Biochemist: The antibody Fv covers a lysine-rich helix of the ParE-like toxin domain-containing protein, the loop after it and nearby strand residues.

The target sequence is: MKLVAIDRNLKAQKNAQDRIIKKGKELLKAFLRKEVYPKKLRDGYGYKMDINLDWRLFSEDLKVWLIVEHHAYNKLCGVKGTHK

The starting binder is: VH: QVQLVQSGAEVKKPGASVKVSCKASGYTFTNYFLSWVRQAPGQGIEWMGWILPNIDKANYAQKVQGRVTMTTDRSTSTAYMDLRSLRSDDTAVYYCARYGRPRNYHYSPYDYMYVWGQGTTVTVSS VL: DVVMTQSPLSLPVTLGQPASISCRSSQSLLILDDDSFLNWFQQRPGQSPRRLIYKVSNRDSGVPDRFSGSGSGTDFTLKISRVEAEDVGFYYCMQDIVFPETFGGGTKVEIK

Structure prediction before any mutation:
Amino acid sequence: MKLVAIDRNLKAQKNAQDRIIKKGKELLKAFLRKEVYPKKLRDGYGYKMDINLDWRLFSEDLKVWLIVEHHAYNKLCGVKGTHK
Amino acid sequence: QVQLVQSGAEVKKPGASVKVSCKASGYTFTNYFLSWVRQAPGQGIEWMGWILPNIDKANYAQKVQGRVTMTTDRSTSTAYMDLRSLRSDDTAVYYCARYGRPRNYHYSPYDYMYVWGQGTTVTVSS
Amino acid sequence: DVVMTQSPLSLPVTLGQPASISCRSSQSLLILDDDSFLNWFQQRPGQSPRRLIYKVSNRDSGVPDRFSGSGSGTDFTLKISRVEAEDVGFYYCMQDIVFPETFGGGTKVEIK
Repeated sequence: MKLVAIDRNLKAQKNAQDRIIKKGKELLKAFLRKEVYPKKLRDGYGYKMDINLDWRLFSEDLKVWLIVEHHAYNKLCGVKGTHK
Repeated sequence: QVQLVQSGAEVKKPGASVKVSCKASGYTFTNYFLSWVRQAPGQGIEWMGWILPNIDKANYAQKVQGRVTMTTDRSTSTAYMDLRSLRSDDTAVYYCARYGRPRNYHYSPYDYMYVWGQGTTVTVSS
Repeated sequence: DVVMTQSPLSLPVTLGQPASISCRSSQSLLILDDDSFLNWFQQRPGQSPRRLIYKVSNRDSGVPDRFSGSGSGTDFTLKISRVEAEDVGFYYCMQDIVFPETFGGGTKVEIK
């Protein structure tokens, strides 16, 4: 999975459309203002917020965030050695 | 109505600990961040940290890191701030506060409000 | 940490006259494509703080329209168009977008 830097502490999958990146930025800003909260993933894999049905904000530490496709974040949670 | 009701005033000696409670009502406790701040006499406001009850995650200000623990009891909708190794400069009014949610038509006006508790005076003196 | 500097520290005003409070941040509060994230709080004597303004210029629910906020980046202003007796107290700016949250030192508004 290829990731590109969008901003400090925000990366996205290379195939993320500008529309998805914009929505992800707005959702991340709402989280930083404590206006929305993430869901905790099982087994300590991290945290997520839904951008839409197909795209997620994902973080292991609530500090660095990834814009990823729904099924791609499942691979991050389940696949050994997956990297950003 | 959204309400945060804090425990009563405390007088402590240096080296002791204090645990302040903050009971929430009028909203779904697990759906909001909750912060703790303090205000020393005649001073401005200092942020101490936040907790998100839904994920059991707390972040602390560096000045109090190592001396503070923030917890929740979801069954009673109550947040706690435990400050240890008290010093005289910990004398302050301690507030809990609930963060608002983004405005939309699915929530009541009270869901957008930044709501504060009434404050808890902690006095640390020998 | 982001340092928030308010001026003046004390602001005596005549009832019915305007008041203006300045807040400056030690770094830009623009984040993720130019949003500035600056709040204003009021603390009346003997009361808990309450938020007046969020996201620079948006009044919170129940806040009178004589309160307005403006600014961008590092420089922000709270204005009271006509000061009323109930406006006496302390005013604080606060940023909540760069961890950790930090408050300005406060401005005491009093009727002279």

Structural biologist: The light chain (LC) lies mostly on the helix, and the heavy chain (HC) on the loop around target Lys34 and Tyr37. Numbering is sequential along each chain. All structures and binding effects here are a model's presumably reasonable guesses, not measurements.

Biochemist: Weaker or stronger: the binder with LC I31Y?

Structural biologist: Stronger, in the prediction, so it becomes the incumbent. Isoleucine makes no lasting contact, whereas tyrosine rests against target Asp7, Arg8 and Leu32 and hydrogen-bonds to the Arg8 backbone. Its longer reach and polar tip probably put an idle position to work.

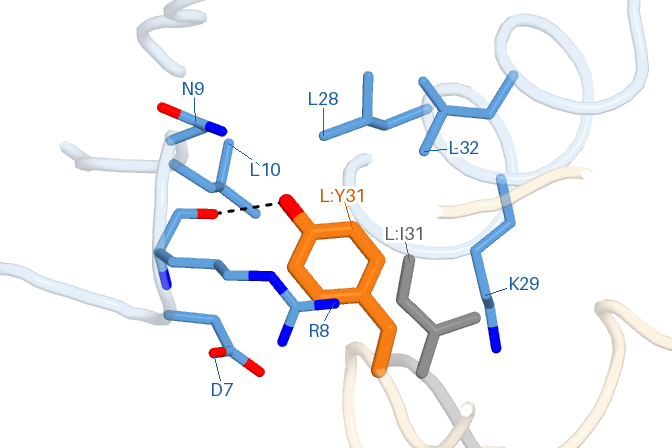
LC I31Y, old side chain gray and new orange, with target residues including Asp7, Arg8 and Leu32 in blue. The close-ups each come from a single predicted structure, whose polar contacts are dashed; the text goes by what most predictions agree on, which may be fewer bonds.

Biochemist: How does HC Y99L affect recognition of the target?

Structural biologist: Predicted recognition suffers, so tyrosine stays. Leucine still meets target Lys34, but packing is lost between HC Asn31 and target Tyr37, and between LC Ile97 and target Leu32. The ring may help seat both chains.

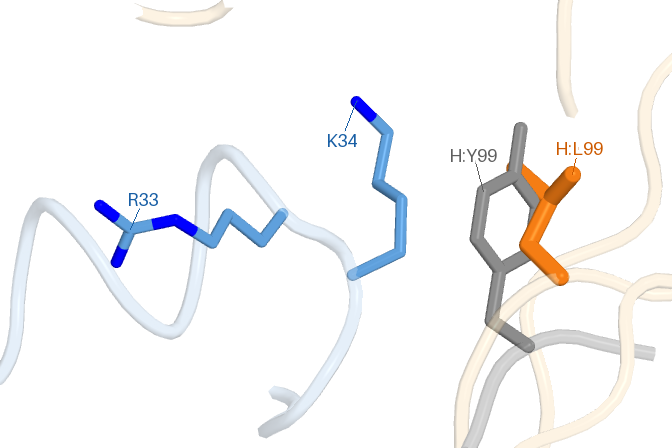
HC Y99L beside target Arg33 and Lys34.

Biochemist: Tell me plainly whether HC K57D helps or harms binding.

Structural biologist: Neither, really, as modelled, and the incumbent stands. Lysine leans on target Leu62; aspartate instead forms a salt bridge with target Lys40 and a hydrogen bond to Tyr47. Meanwhile HC Asn31 lets go of target Tyr37, perhaps cancelling the gain.

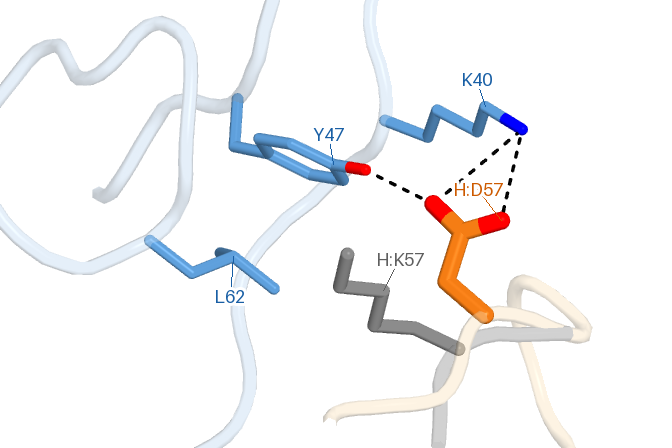
HC K57D with target Lys40, Tyr47 and Leu62.

Biochemist: If we swap in HC F33L+L52S+R101Q, does the binder hold on any differently?

Structural biologist: Yes, its predicted hold is far weaker, and the set is dropped. HC position 33 loses target Phe31, HC Ser52 only grazes target Tyr37 and misses Pro38, and HC Gln101 gives up arginine's faint contacts. Thinner hydrophobic packing is a likely cause, though no single mutation can be blamed.

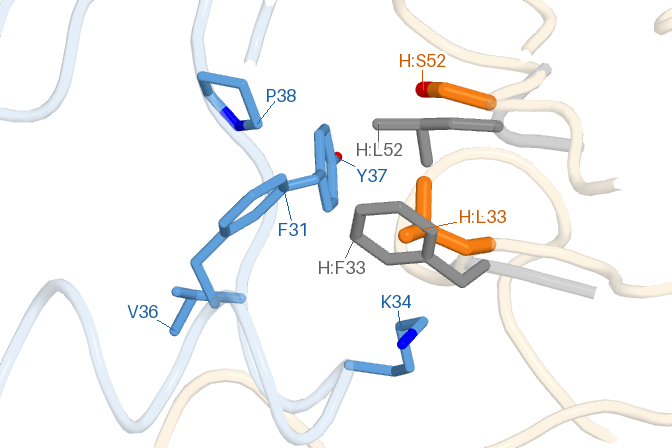
HC F33L+L52S with target Phe31, Lys34, Tyr37 and Pro38.

Biochemist: Is HC N31Y+N54K+R101Y weaker or stronger?

Structural biologist: Neither, by prediction, so none is kept. HC Tyr31 loses asparagine's hydrogen bond to target Tyr37, while HC Lys54 gains one through its backbone. HC position 101 remains marginal. The contacts seem merely redistributed.

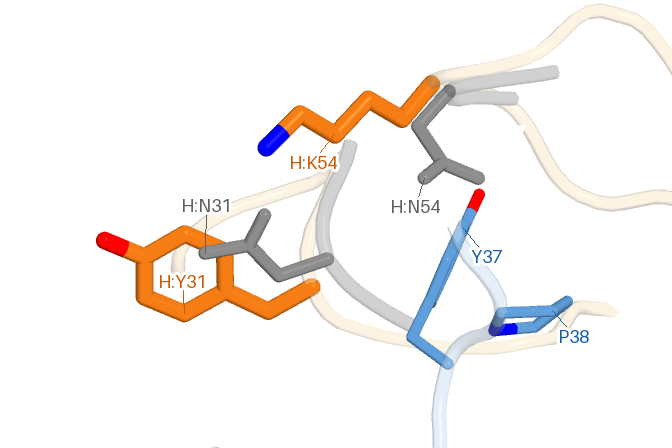
HC N31Y+N54K near target Tyr37 and Pro38.

Biochemist: Help me understand what LC K55P does to recognition.

Structural biologist: Computed recognition looks essentially the same, and lysine stays. It lies against target Arg33, a like charge, while proline makes no stable contact. Losing the packing may offset removing the repulsion.

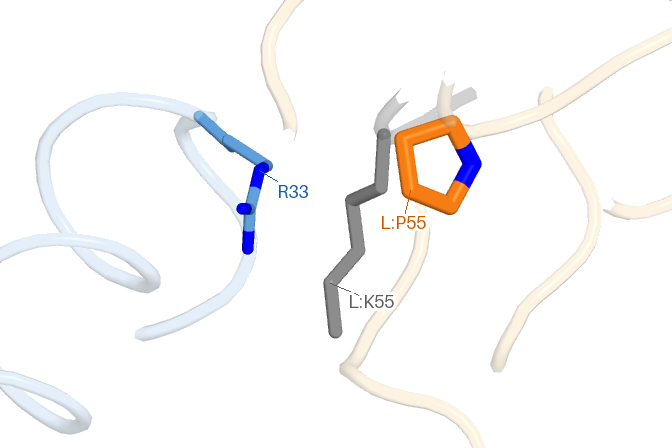
LC K55P beside target Arg33.

Biochemist: Does HC N31Y+G100S with LC F37V help or harm?

Structural biologist: Neither, in the model, so the incumbent remains. HC Tyr31 touches target Tyr37 without the hydrogen bond, and HC Ser100, like glycine, just brushes target Lys34 and Glu35. LC Val37 loses phenylalanine's packing against target Lys29 and Arg33. The contacts don't explain why these losses are tolerated.

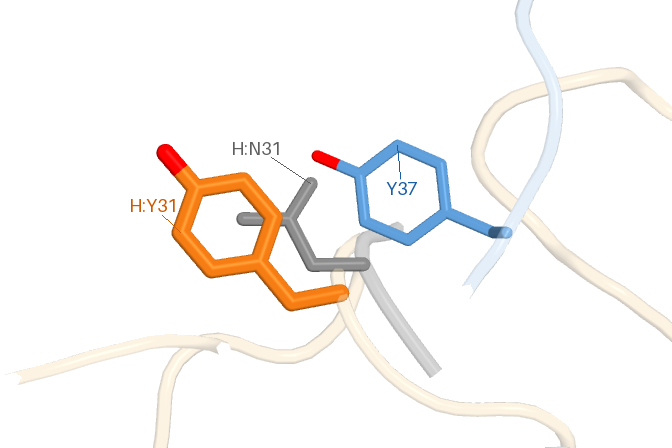
HC N31Y beside target Tyr37.

Biochemist: Does the hold change with LC D33R+D34I+F37Y?

Structural biologist: Yes, it is predicted to be far weaker, and the mutations are discarded. In the incumbent, LC Asp33 and Asp34 pair with target Lys25 and Lys29, and LC Phe37 lies against target Lys29 and Arg33. The variant cannot be placed reliably, so its contacts are unknown. Removing acids and adding arginine beside a positive helix is a plausible cause.

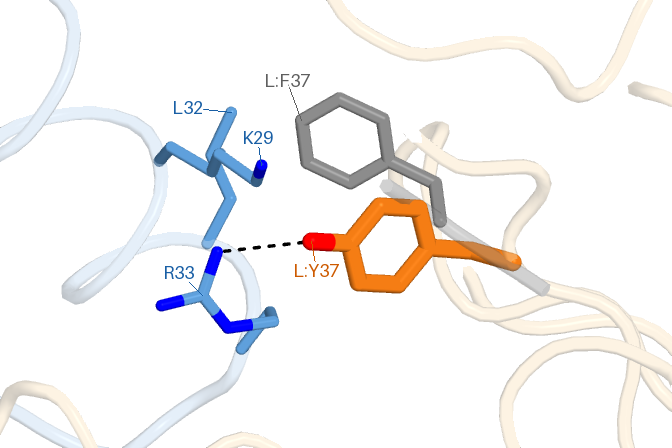
LC F37Y with target Lys29, Leu32 and Arg33.

Biochemist: Weaker or stronger with HC W50D?

Structural biologist: Weaker, as computed, so tryptophan stays. Aspartate trades packing against target Lys34 for a salt bridge to it. That lysine already pairs with LC Glu101, so covering its hydrocarbon stem may be worth more here than another charge.

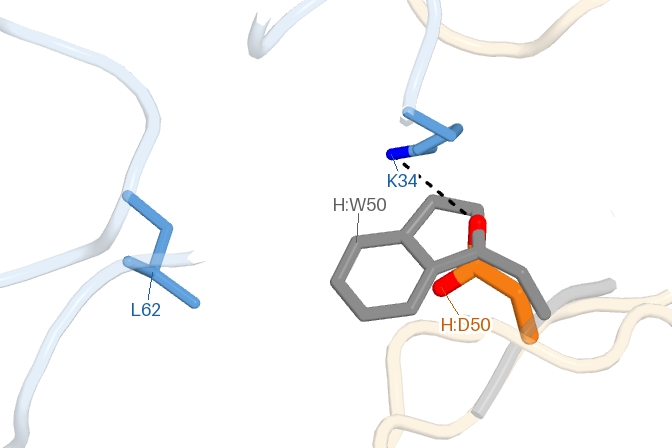
HC W50D with target Lys34 and Leu62.

Biochemist: I wonder how HC N54T+P102T with LC Y31A affects recognition.

Structural biologist: Predicted recognition suffers badly, and the incumbent stands. HC Asn54 normally touches target Tyr37, HC Pro102 covers target Glu35 and Val36, and LC Tyr31 reaches target Asp7, Arg8 and Leu32. No trustworthy bound arrangement emerges for the variant. Losing the tyrosine probably contributes, but this round cannot separate the mutations.

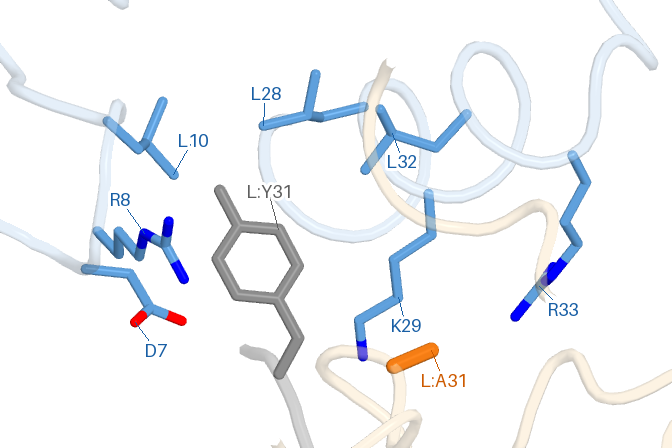
LC Y31A with target Asp7, Arg8 and Leu32.

Biochemist: Plainly, does LC L32Y help or harm?

Structural biologist: It harms predicted binding greatly, so leucine stays. Leucine nestles among target Asp7, Leu10, Lys25, Leu28 and Lys29. Tyrosine loses both target leucines, and neighbouring LC Tyr31 comes away from target Asp7 and Arg8. The pocket seems too tight for the ring.

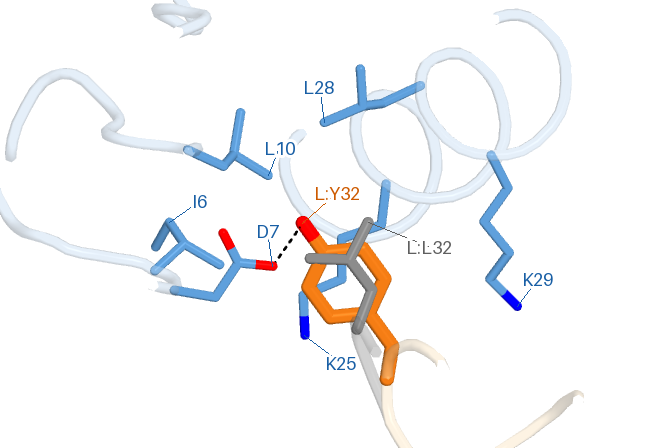
LC L32Y among target Asp7, Leu10, Lys25, Leu28 and Lys29.

Biochemist: If we swap in LC I97L, is the hold any different?

Structural biologist: Yes, it is expected to hold better, making this the new incumbent. Isoleucine packs against target Leu32, whereas leucine only skims that residue and target Arg8, so the contacts don't account for the gain.

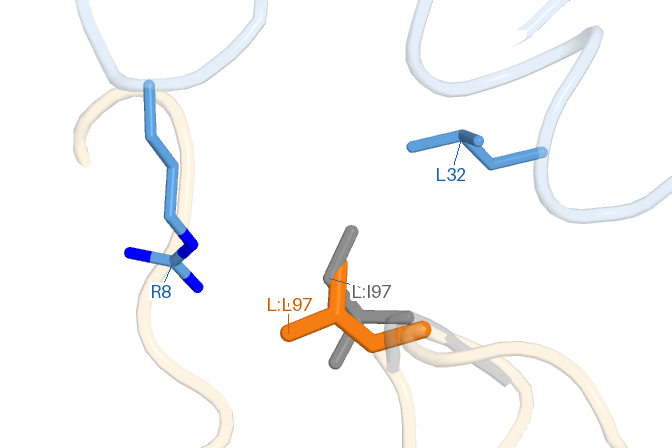
LC I97L near target Arg8 and Leu32.

Biochemist: Is the binder weaker or stronger with HC N31S?

Structural biologist: Neither, as predicted, and asparagine stays. Serine still touches target Tyr37 but loses the hydrogen bond, suggesting that bond contributes little.

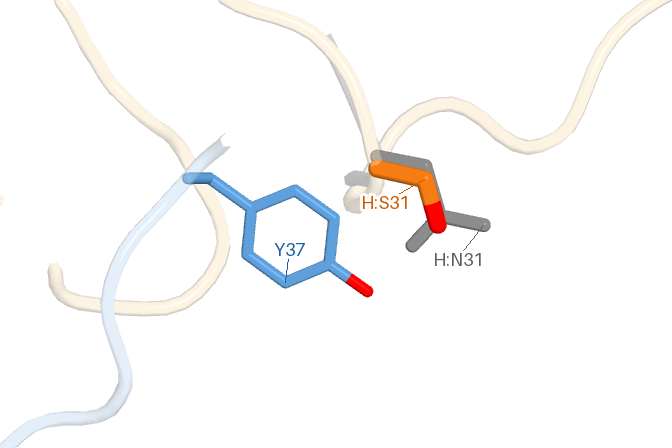
HC N31S beside target Tyr37.

Biochemist: What is the effect of HC W50F on recognition?

Structural biologist: Modelled recognition is essentially unchanged, so the incumbent remains. Phenylalanine lies against target Lys34 as tryptophan does. Given aspartate's poorer showing, an aromatic face appears to be what counts.

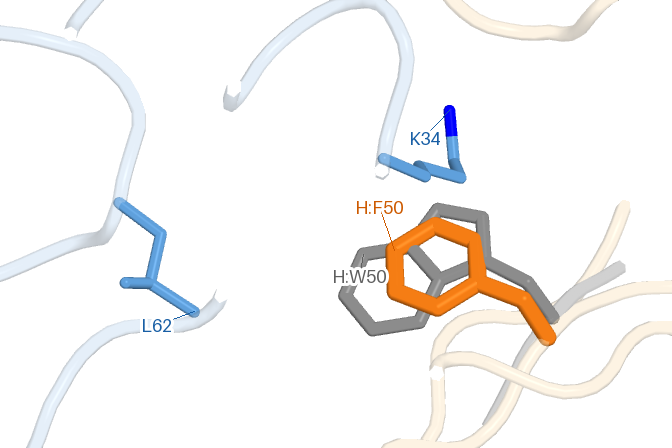
HC W50F with target Lys34 and Leu62.

Biochemist: Tell me whether HC Y105G with LC D96N+F99D helps or harms.

Structural biologist: It helps predicted binding and becomes the incumbent. LC Asn96 settles against target Arg33, which aspartate hardly reaches. LC Asp99 forms a salt bridge with target Lys34, where phenylalanine has no lasting contact. HC position 105 stays unengaged either way. The new charge pair is an attractive explanation, but the credit belongs to the set.

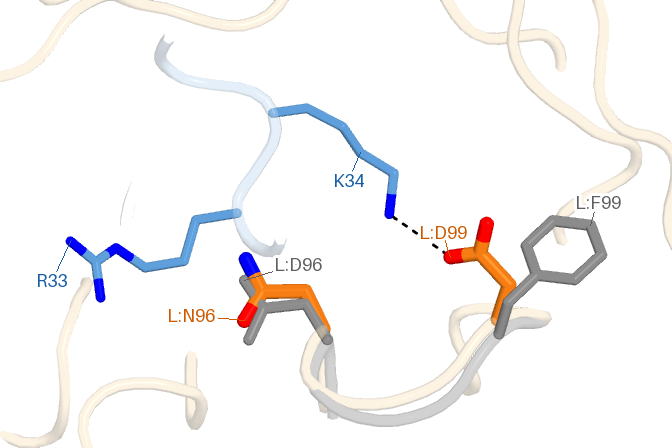
LC D96N+F99D with target Arg33 and Lys34.

Biochemist: Which design is best overall?

Structural biologist: The one carrying HC Y105G and LC I31Y+D96N+I97L+F99D. It has a confidently modelled interface and is predicted to bind far better than the start.

Its sequence is: VH: QVQLVQSGAEVKKPGASVKVSCKASGYTFTNYFLSWVRQAPGQGIEWMGWILPNIDKANYAQKVQGRVTMTTDRSTSTAYMDLRSLRSDDTAVYYCARYGRPRNGHYSPYDYMYVWGQGTTVTVSS VL: DVVMTQSPLSLPVTLGQPASISCRSSQSLLYLDDDSFLNWFQQRPGQSPRRLIYKVSNRDSGVPDRFSGSGSGTDFTLKISRVEAEDVGFYYCMQNLVDPETFGGGTKVEIK

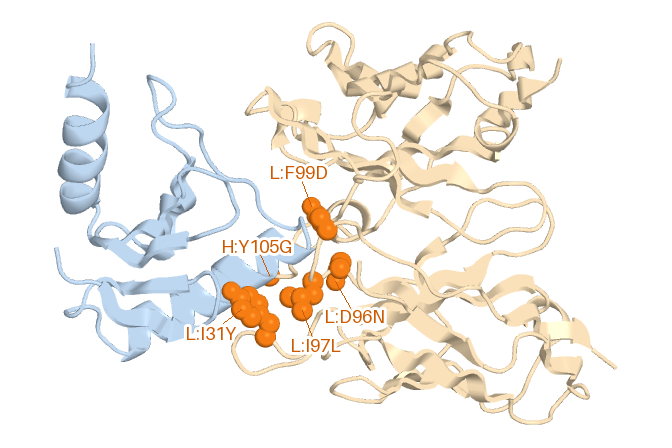
The final complex, target pale blue and binder pale orange, with side chains that differ from the start as orange spheres.

Biochemist: What does this target want from a binder?

Structural biologist: Along the helix, the predictions favor tyrosine at LC 31 reaching the backbone of target Arg8, leucine at LC 32 in its pocket, and probably acids at LC 33 and 34 facing target Lys25 and Lys29. Around target Lys34, they favor aromatic rings at HC 50 and 99, with LC Asp99 and Glu101 supplying negative charge. HC Phe33 and Leu52 seem worth keeping against target Tyr37, and leucine is preferred at LC 97 for unclear reasons.

HC 31, HC 57 and LC 55 tolerate the substitutions tried. The predictions argue against crowding the leucine pocket, making the loop opposite the helix more positive, or giving up aromatic packing on target Lys34, even for a salt bridge.